# Side-chain swaps in a minibinder against a Rap1a immunity protein domain

## The starting design and how it sat

The starting design was a helical minibinder of 67 residues, modelled against a Rap1a immunity protein domain-containing protein from Cupriavidus. All structures and binding outcomes described here were computed rather than measured.

Target sequence: MKKLIITALGGALLSGNAMADIMWKDYRIAAATQKNEKEVDGLLDVYIAGATSSLGVANAQLQFDNKTLLYCQPGKLSLNPSNVRAMLDDRNSPVVAKFKDNMPLGMAIYYVLREAFPCK

Starting binder: EKEFQKFFSELHKKNPKKSKELKKKFVQDAYDELERDPEVDNPDLLEWLEYQYQKHPDKYIKLAEEN

Structure prediction before any mutation:
Amino acid sequence: MKKLIITALGGALLSGNAMADIMWKDYRIAAATQKNEKEVDGLLDVYIAGATSSLGVANAQLQFDNKTLLYCQPGKLSLNPSNVRAMLDDRNSPVVAKFKDNMPLGMAIYYVLREAFPCK
Amino acid sequence: EKEFQKFFSELHKKNPKKSKELKKKFVQDAYDELERDPEVDNPDLLEWLEYQYQKHPDKYIKLAEEN
């Protein structure tokens, strides 16, 4: 089980084939059954860091274009993958409660960032 | 798991509406304090929220009990 999940996550992300994304269901299963597995946590942290970085680039472009941002993180705040995992793992979040099994994890990350950092 | 997370998780079990309202206020106040404090330089999100919670240990307990 552990090696199959790690291979699926790593292979899908690294191979670049016409592959399925990491889905919300996949994250939930990994978080519940492989908690504190160094390799699984590392792969999820890389995914989360990449997704968060890409959203940050999109925000920077929106700001340059004078458009509404995707989310409004305070400029002096440091954010890391473990912070994002804490948001994803919040069972009391009304946003997380609505996530469907087939939602891409990147979309789930976007929604939790938007919940945590609303724009005025 | 940080203490502020435990607090809001327990409050959510008792009163979900109060938990949502108080958490929103808590988070907004913490972000406002971050912007006001010239000595703070890019703290980690969870550490900053925990620091703000611990700074006022009875405040949120009392606010949760108000009605």

The binder's loop between helices 2 and 3 lay along the target loop running from Pro74 to Asn80. Binder residues Leu34, Asp37, Val40 and Asn42 hydrogen-bonded through their backbones to target Lys76, while Pro43 and Leu45 paired with the backbone of target Ser78. Nearby, binder Asp44 bonded to target Asn80 and Asn83, and binder Leu45 and Leu46 both rested against Asn83.

From helix 2, Tyr31 met target Pro74, Ala116 and Phe117, and Lys23 reached target Asp90. From helix 1, Ser9 and His12 touched target Asn92.

Each step made one swap in the binder and was compared with the template, meaning the best design up to that point.

## Helices 1 and 2

Step 1 was V27T, at a helix 2 valine with no steady target contact. Predicted affinity increased, and the swap entered the template. Thr27 grazed target Ala116, and binder Leu34 gained packing against target Pro74. Threonine is about the size of valine but carries a hydroxyl, which may have suited the interface rim and let the helix settle a little differently.

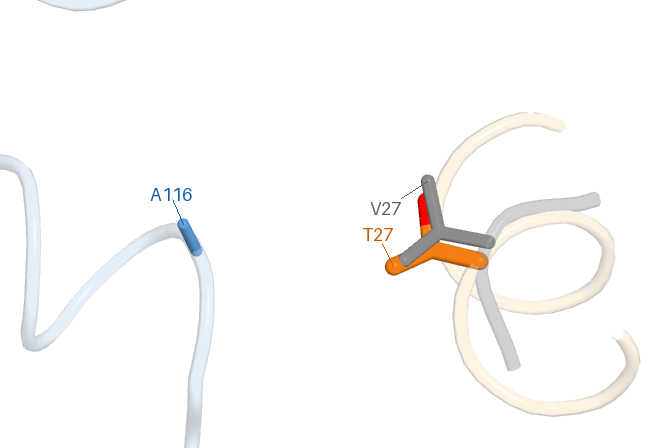
V27T beside target Ala116, with the old side chain in gray, the new one in orange and the target in blue. Here and below, any dashes link polar atoms that lie close in one sampled model; some don't hold up in repeat predictions, and the text doesn't count them.

Step 2, Q5Y, replaced a helix 1 glutamine that only brushed target Ala86. Predicted binding was weaker, so Gln5 stayed. The variant could not be placed reliably on the target, leaving no new contacts to inspect. A rigid ring may have fitted this edge less well than a flexible amide.

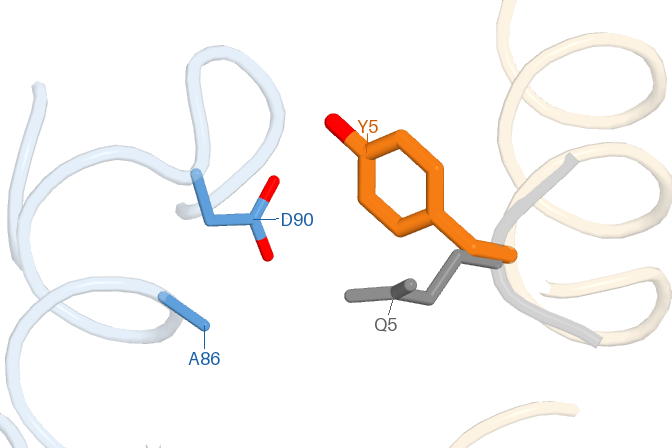
Q5Y with target Ala86 and Asp90.

In step 3, K23I changed the helix 2 lysine that formed a salt bridge with target Asp90. The predicted effect was strongly negative, and no dependable binding mode emerged. Isoleucine is short and uncharged, so it probably left the target's carboxylate without a partner.

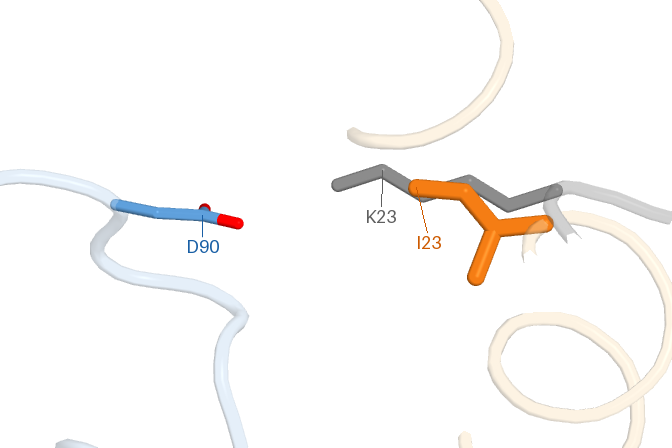
K23I with target Asp90.

## Around the target's Pro74 to Asn80 loop

Step 4 made L45K at the start of helix 3. Besides its backbone bond to target Ser78, the template's Leu45 nestled among target Leu77, Leu79, Asn83 and Phe117. Predicted affinity decreased sharply, and the binder's position became uncertain. The likely cause was the cost of burying a charge in a mostly hydrophobic patch.

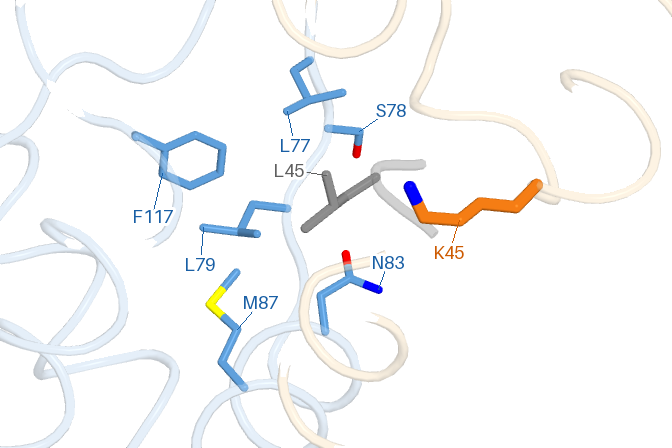
L45K laid onto the template's pose, with target Leu77, Ser78, Leu79, Asn83, Met87 and Phe117.

Step 5, E35S, shortened a helix 2 glutamate that made only glancing contact with target Lys76. Predicted binding was much weaker, with no trustworthy model of the complex. So light a contact did not explain so large a loss. Glutamate may have offered longer-range attraction to the lysine, and it generally supports a helix better than serine does.

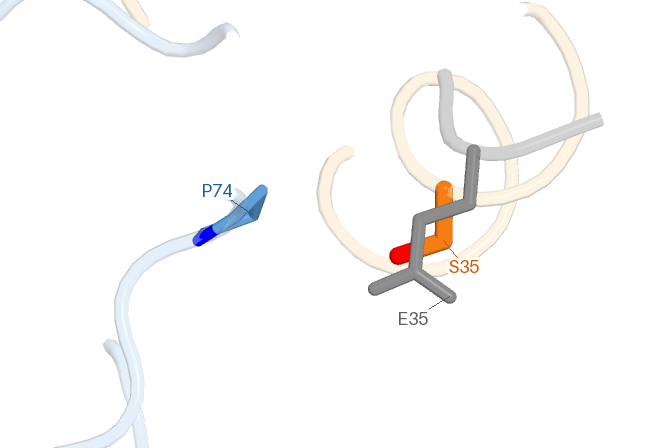
E35S with target Pro74.

Step 6 was Y31V. The binder's tyrosine lay against target Pro74 and Phe117 and hydrogen-bonded to the backbone of Ala116. The swap had a large negative predicted effect, and the variant found no well-defined place on the target. Aromatic rings stack well on proline and phenylalanine, and valine was probably too small to span the two.

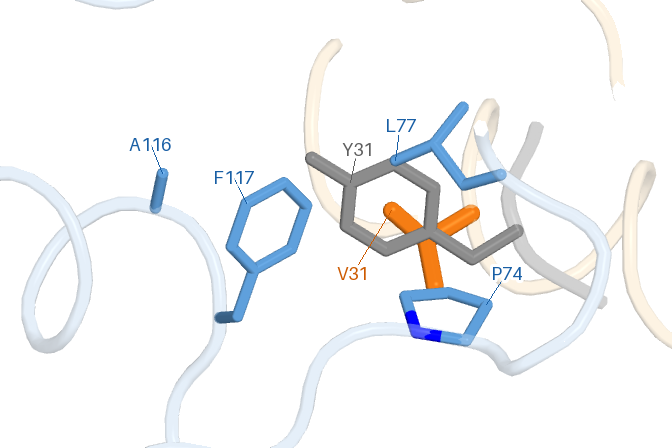
Y31V with target Pro74, Leu77, Ala116 and Phe117.

In step 7, N42D altered a binder loop residue that leaned on target Lys76 and paired with it backbone to backbone. Predicted affinity decreased greatly, and the arrangement of the complex was left in doubt. An acid near a lysine might seem attractive, but here the charge may have been repelled by backbone carbonyls or by the binder's already acidic loop.

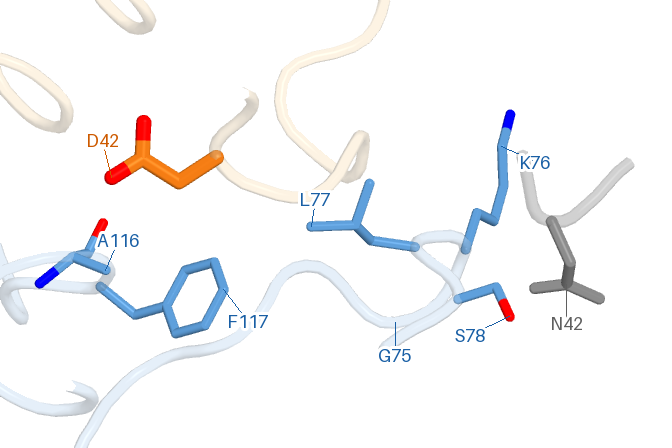
N42D laid onto the template's pose, with target Gly75 to Ser78, Ala116 and Phe117.

Step 8 introduced L34F in helix 2, where leucine touched target Pro74, Lys76 and Leu77 and bonded to Lys76 through its backbone. Predicted binding became far weaker. No reliable structure showed why, but the larger, flat ring plausibly crowded the target loop.

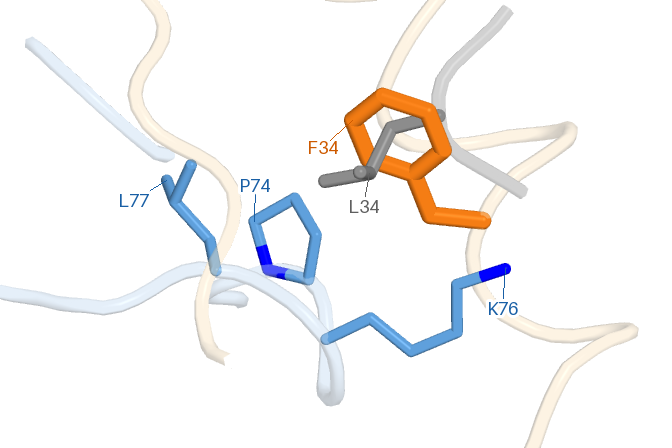
L34F laid onto the template's pose, with target Pro74, Lys76 and Leu77.

Step 9, D44E, lengthened the binder loop aspartate that hydrogen-bonded to target Asn80 and Asn83. The predicted effect was heavily negative, and the binder no longer had a clear orientation. Since the charge was unchanged, geometry was the likelier cause: an extra methylene could have carried the carboxylate past its partners or unsettled the start of helix 3.

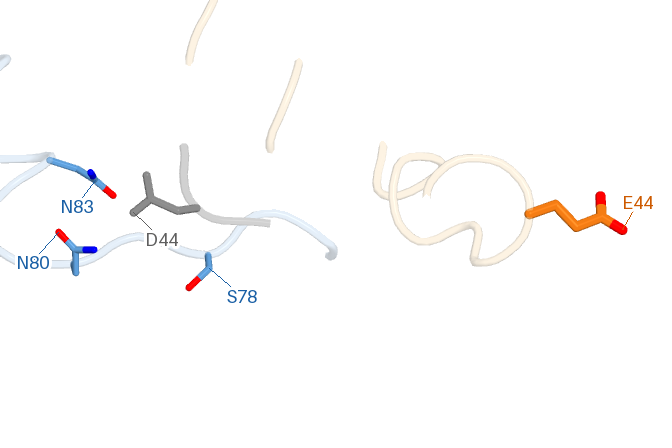
D44E laid onto the template's pose, with target Ser78, Asn80 and Asn83.

Step 10 was W48L, at a helix 3 tryptophan that just reached target Leu77. There was a large decrease in predicted affinity, and no convincing bound structure. The slim target contact did not account for this. The tryptophan may have supported the binder's own fold behind the interface, filling space that leucine could not.

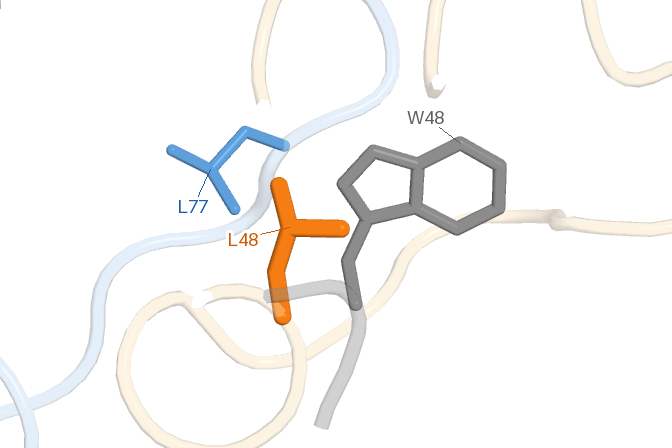
W48L with target Leu77.

Step 11, Y31F, removed the hydroxyl from the binder tyrosine that contacted target Pro74 and Phe117 and bonded to the Ala116 backbone. Predicted binding was about the same, and the template kept Tyr31. Phe31 lost the hydrogen bond but held both packing contacts and added target Leu77. Taken with Y31V, this suggested that the ring mattered more than the hydroxyl.

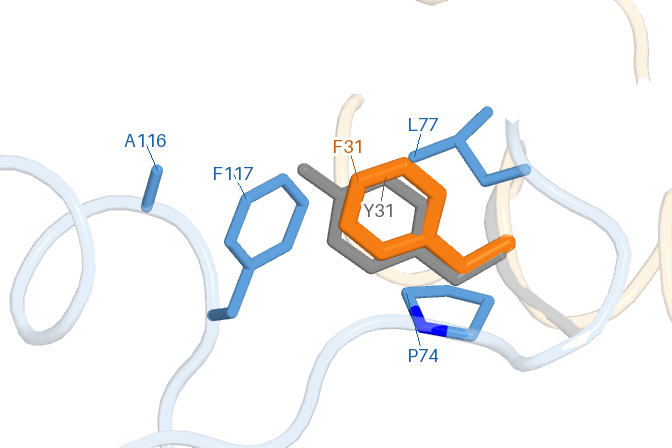
Y31F with target Pro74, Leu77, Ala116 and Phe117.

## Outlying positions on helices 3 and 2

Step 12 made P57K, at a helix 3 proline with no lasting contact with the target. The predicted effect was positive, and Lys57 joined Thr27 in the template. The lysine made no steady contact either, so the interface offered no explanation. Proline lacks a backbone amide hydrogen and can strain a helix, so replacing it may have steadied the binder.

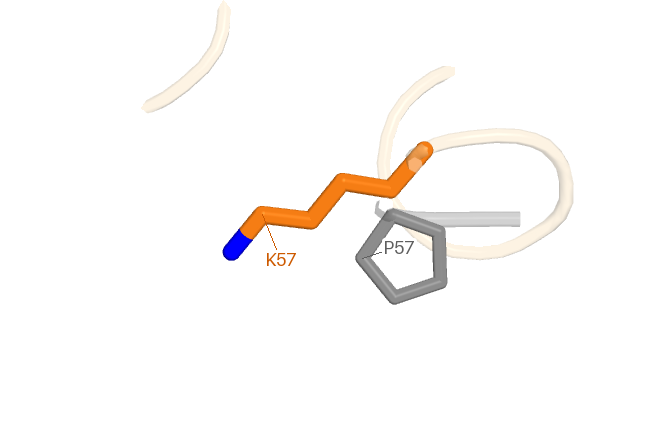
P57K, with no target residue close enough to be drawn.

In step 13, K20I replaced a helix 2 lysine that did not consistently touch the target. Predicted binding was much stronger, and this swap was also carried forward. Ile20 sat against target Pro94, while binder Leu45 lost its contact with target Phe117. A branched hydrocarbon suits the nonpolar ring of proline, and the pairing probably added an anchor near the salt bridge to target Asp90.

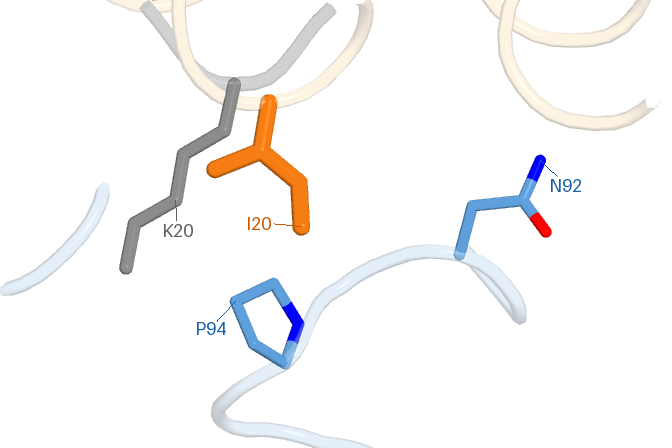
K20I with target Asn92 and Pro94.

## The binder loop and its flanks

Step 14 applied L34F to the updated template, in which Leu34 contacted target Lys76 and Leu77 and retained its backbone bond to Lys76. Predicted affinity again decreased steeply, and the complex could not be modelled with any certainty. The same result in two backgrounds pointed to a local limit on size or shape.

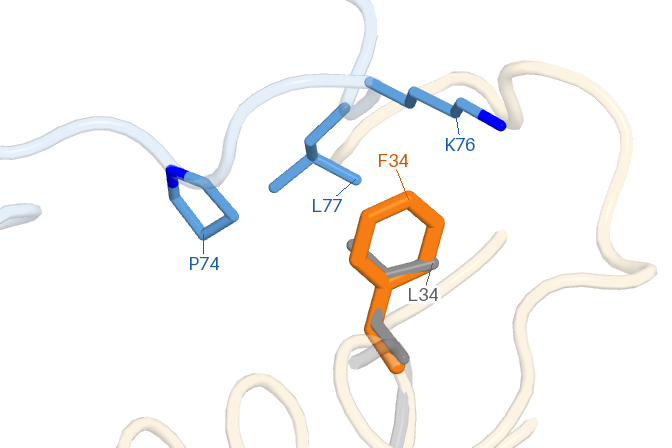
L34F with target Pro74, Lys76 and Leu77.

Step 15 was N42S, at the binder asparagine that rested on target Lys76 and paired with its backbone. Predicted affinity was essentially unchanged, so Asn42 stayed. Ser42 kept the backbone bond without the packing, and binder Leu45 regained target Phe117. The amide therefore seemed dispensable, which supported charge as the problem in N42D.

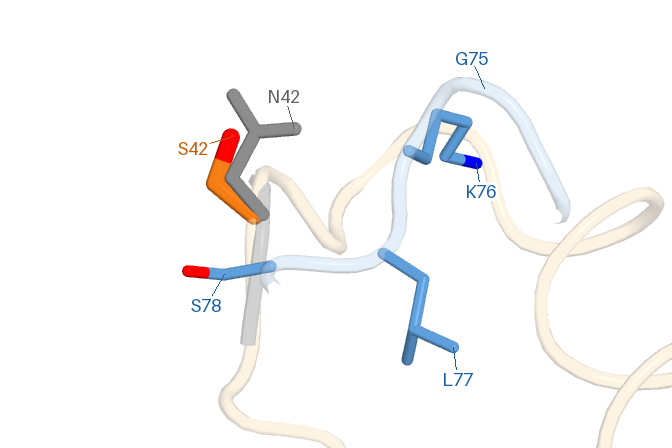
N42S with target Gly75, Lys76, Leu77 and Ser78.

Step 16, D37Y, changed a binder loop aspartate whose backbone hydrogen-bonded to target Lys76. The predicted effect was negative, and the swap was dropped. Tyr37 made no steady target contact. Although the lost bond belonged to the backbone, the small acidic side chain may have helped the loop hold the shape needed to form it.

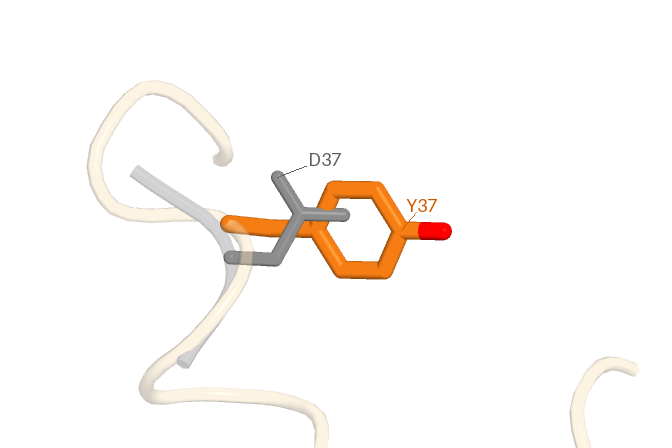
D37Y, with no target residue near enough to be shown.

In step 17, L34I put an isomer in place of the binder leucine that touched target Lys76 and Leu77 and made a backbone bond to Lys76. The predicted effect was roughly neutral, and Leu34 was retained. Ile34 lost that bond but contacted target Pro74, Lys76 and Leu77. Binder Asn42 let go of target Lys76, binder Val40 packed against it, and binder Asn42 and Pro43 gained backbone bonds to target Ser78. Binder Asp44 lost its bond to target Asn80. The gains and losses apparently balanced, as though the site could adjust to an aliphatic side chain of equal size.

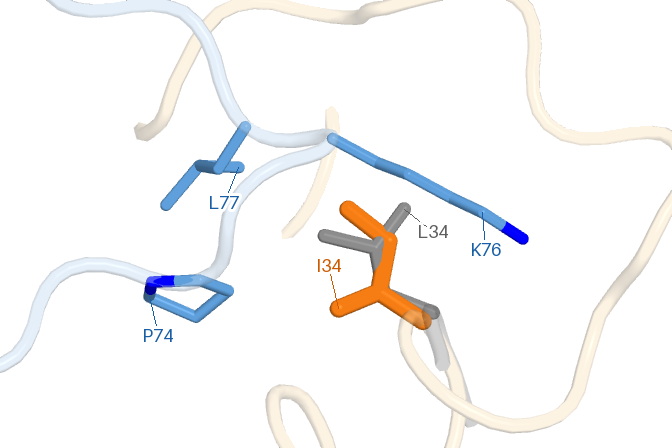
L34I with target Pro74, Lys76 and Leu77.

Step 18 made the same exchange in helix 3, L45I, where leucine lay against target Leu77, Leu79 and Asn83 and paired with the Ser78 backbone. Predicted binding was far weaker, so Leu45 stayed. Ile45 kept the backbone bond and the contacts with target Leu77 and Asn83, and it gained Phe117 but lost Leu79. Isoleucine branches closer to the backbone, which may have kept it from filling the patch as leucine did.

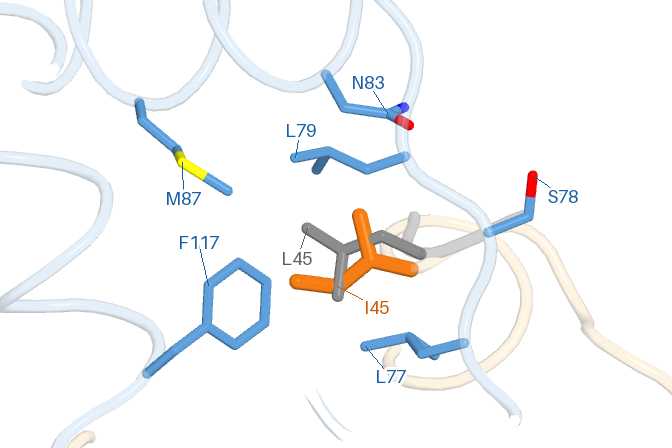
L45I with target Leu77, Ser78, Leu79, Asn83, Met87 and Phe117.

## The whole interface

The best design was the template from step 13, carrying V27T, P57K and K20I. Its predicted binding was far stronger than that of the starting design, and its modelled interface was well defined.

Final binder: EKEFQKFFSELHKKNPKKSIELKKKFTQDAYDELERDPEVDNPDLLEWLEYQYQKHKDKYIKLAEEN

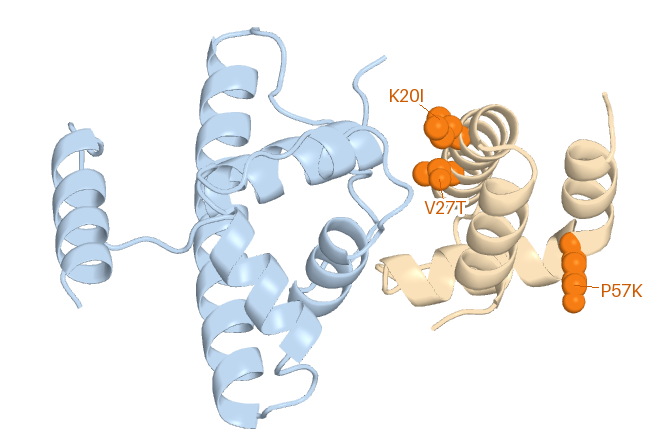
The final complex, with the target in pale blue, the binder in pale orange and the side chains of Ile20, Thr27 and Lys57 as orange spheres.

## What the target wanted from a binder

The predictions favored a binder loop paired with the backbone of target Lys76 and Ser78, flanked by closely fitted hydrophobic side chains. Binder position 45 called for leucine over either lysine or isoleucine. Position 34 accepted leucine or isoleucine but not phenylalanine, and position 31 needed an aromatic ring against target Pro74 and Phe117, with or without a hydroxyl.

Among polar residues, the predictions favored the binder's short Asp44 facing target Asn80 and Asn83, a neutral asparagine or serine at 42, and Lys23 opposite target Asp90. The largest predicted gain came from hydrophobic Ile20 against target Pro94. Threonine at binder position 27 and lysine in place of proline at 57 also helped, with little or no direct contact.

The changes to avoid, by these predictions, were adding charge at binder positions 42 or 45, removing it at 23, lengthening 44, and putting tyrosine at 5 or 37. Binder Glu35 and Trp48 were also best left in place: both scarcely met the target, yet a smaller side chain at either made predicted binding much weaker.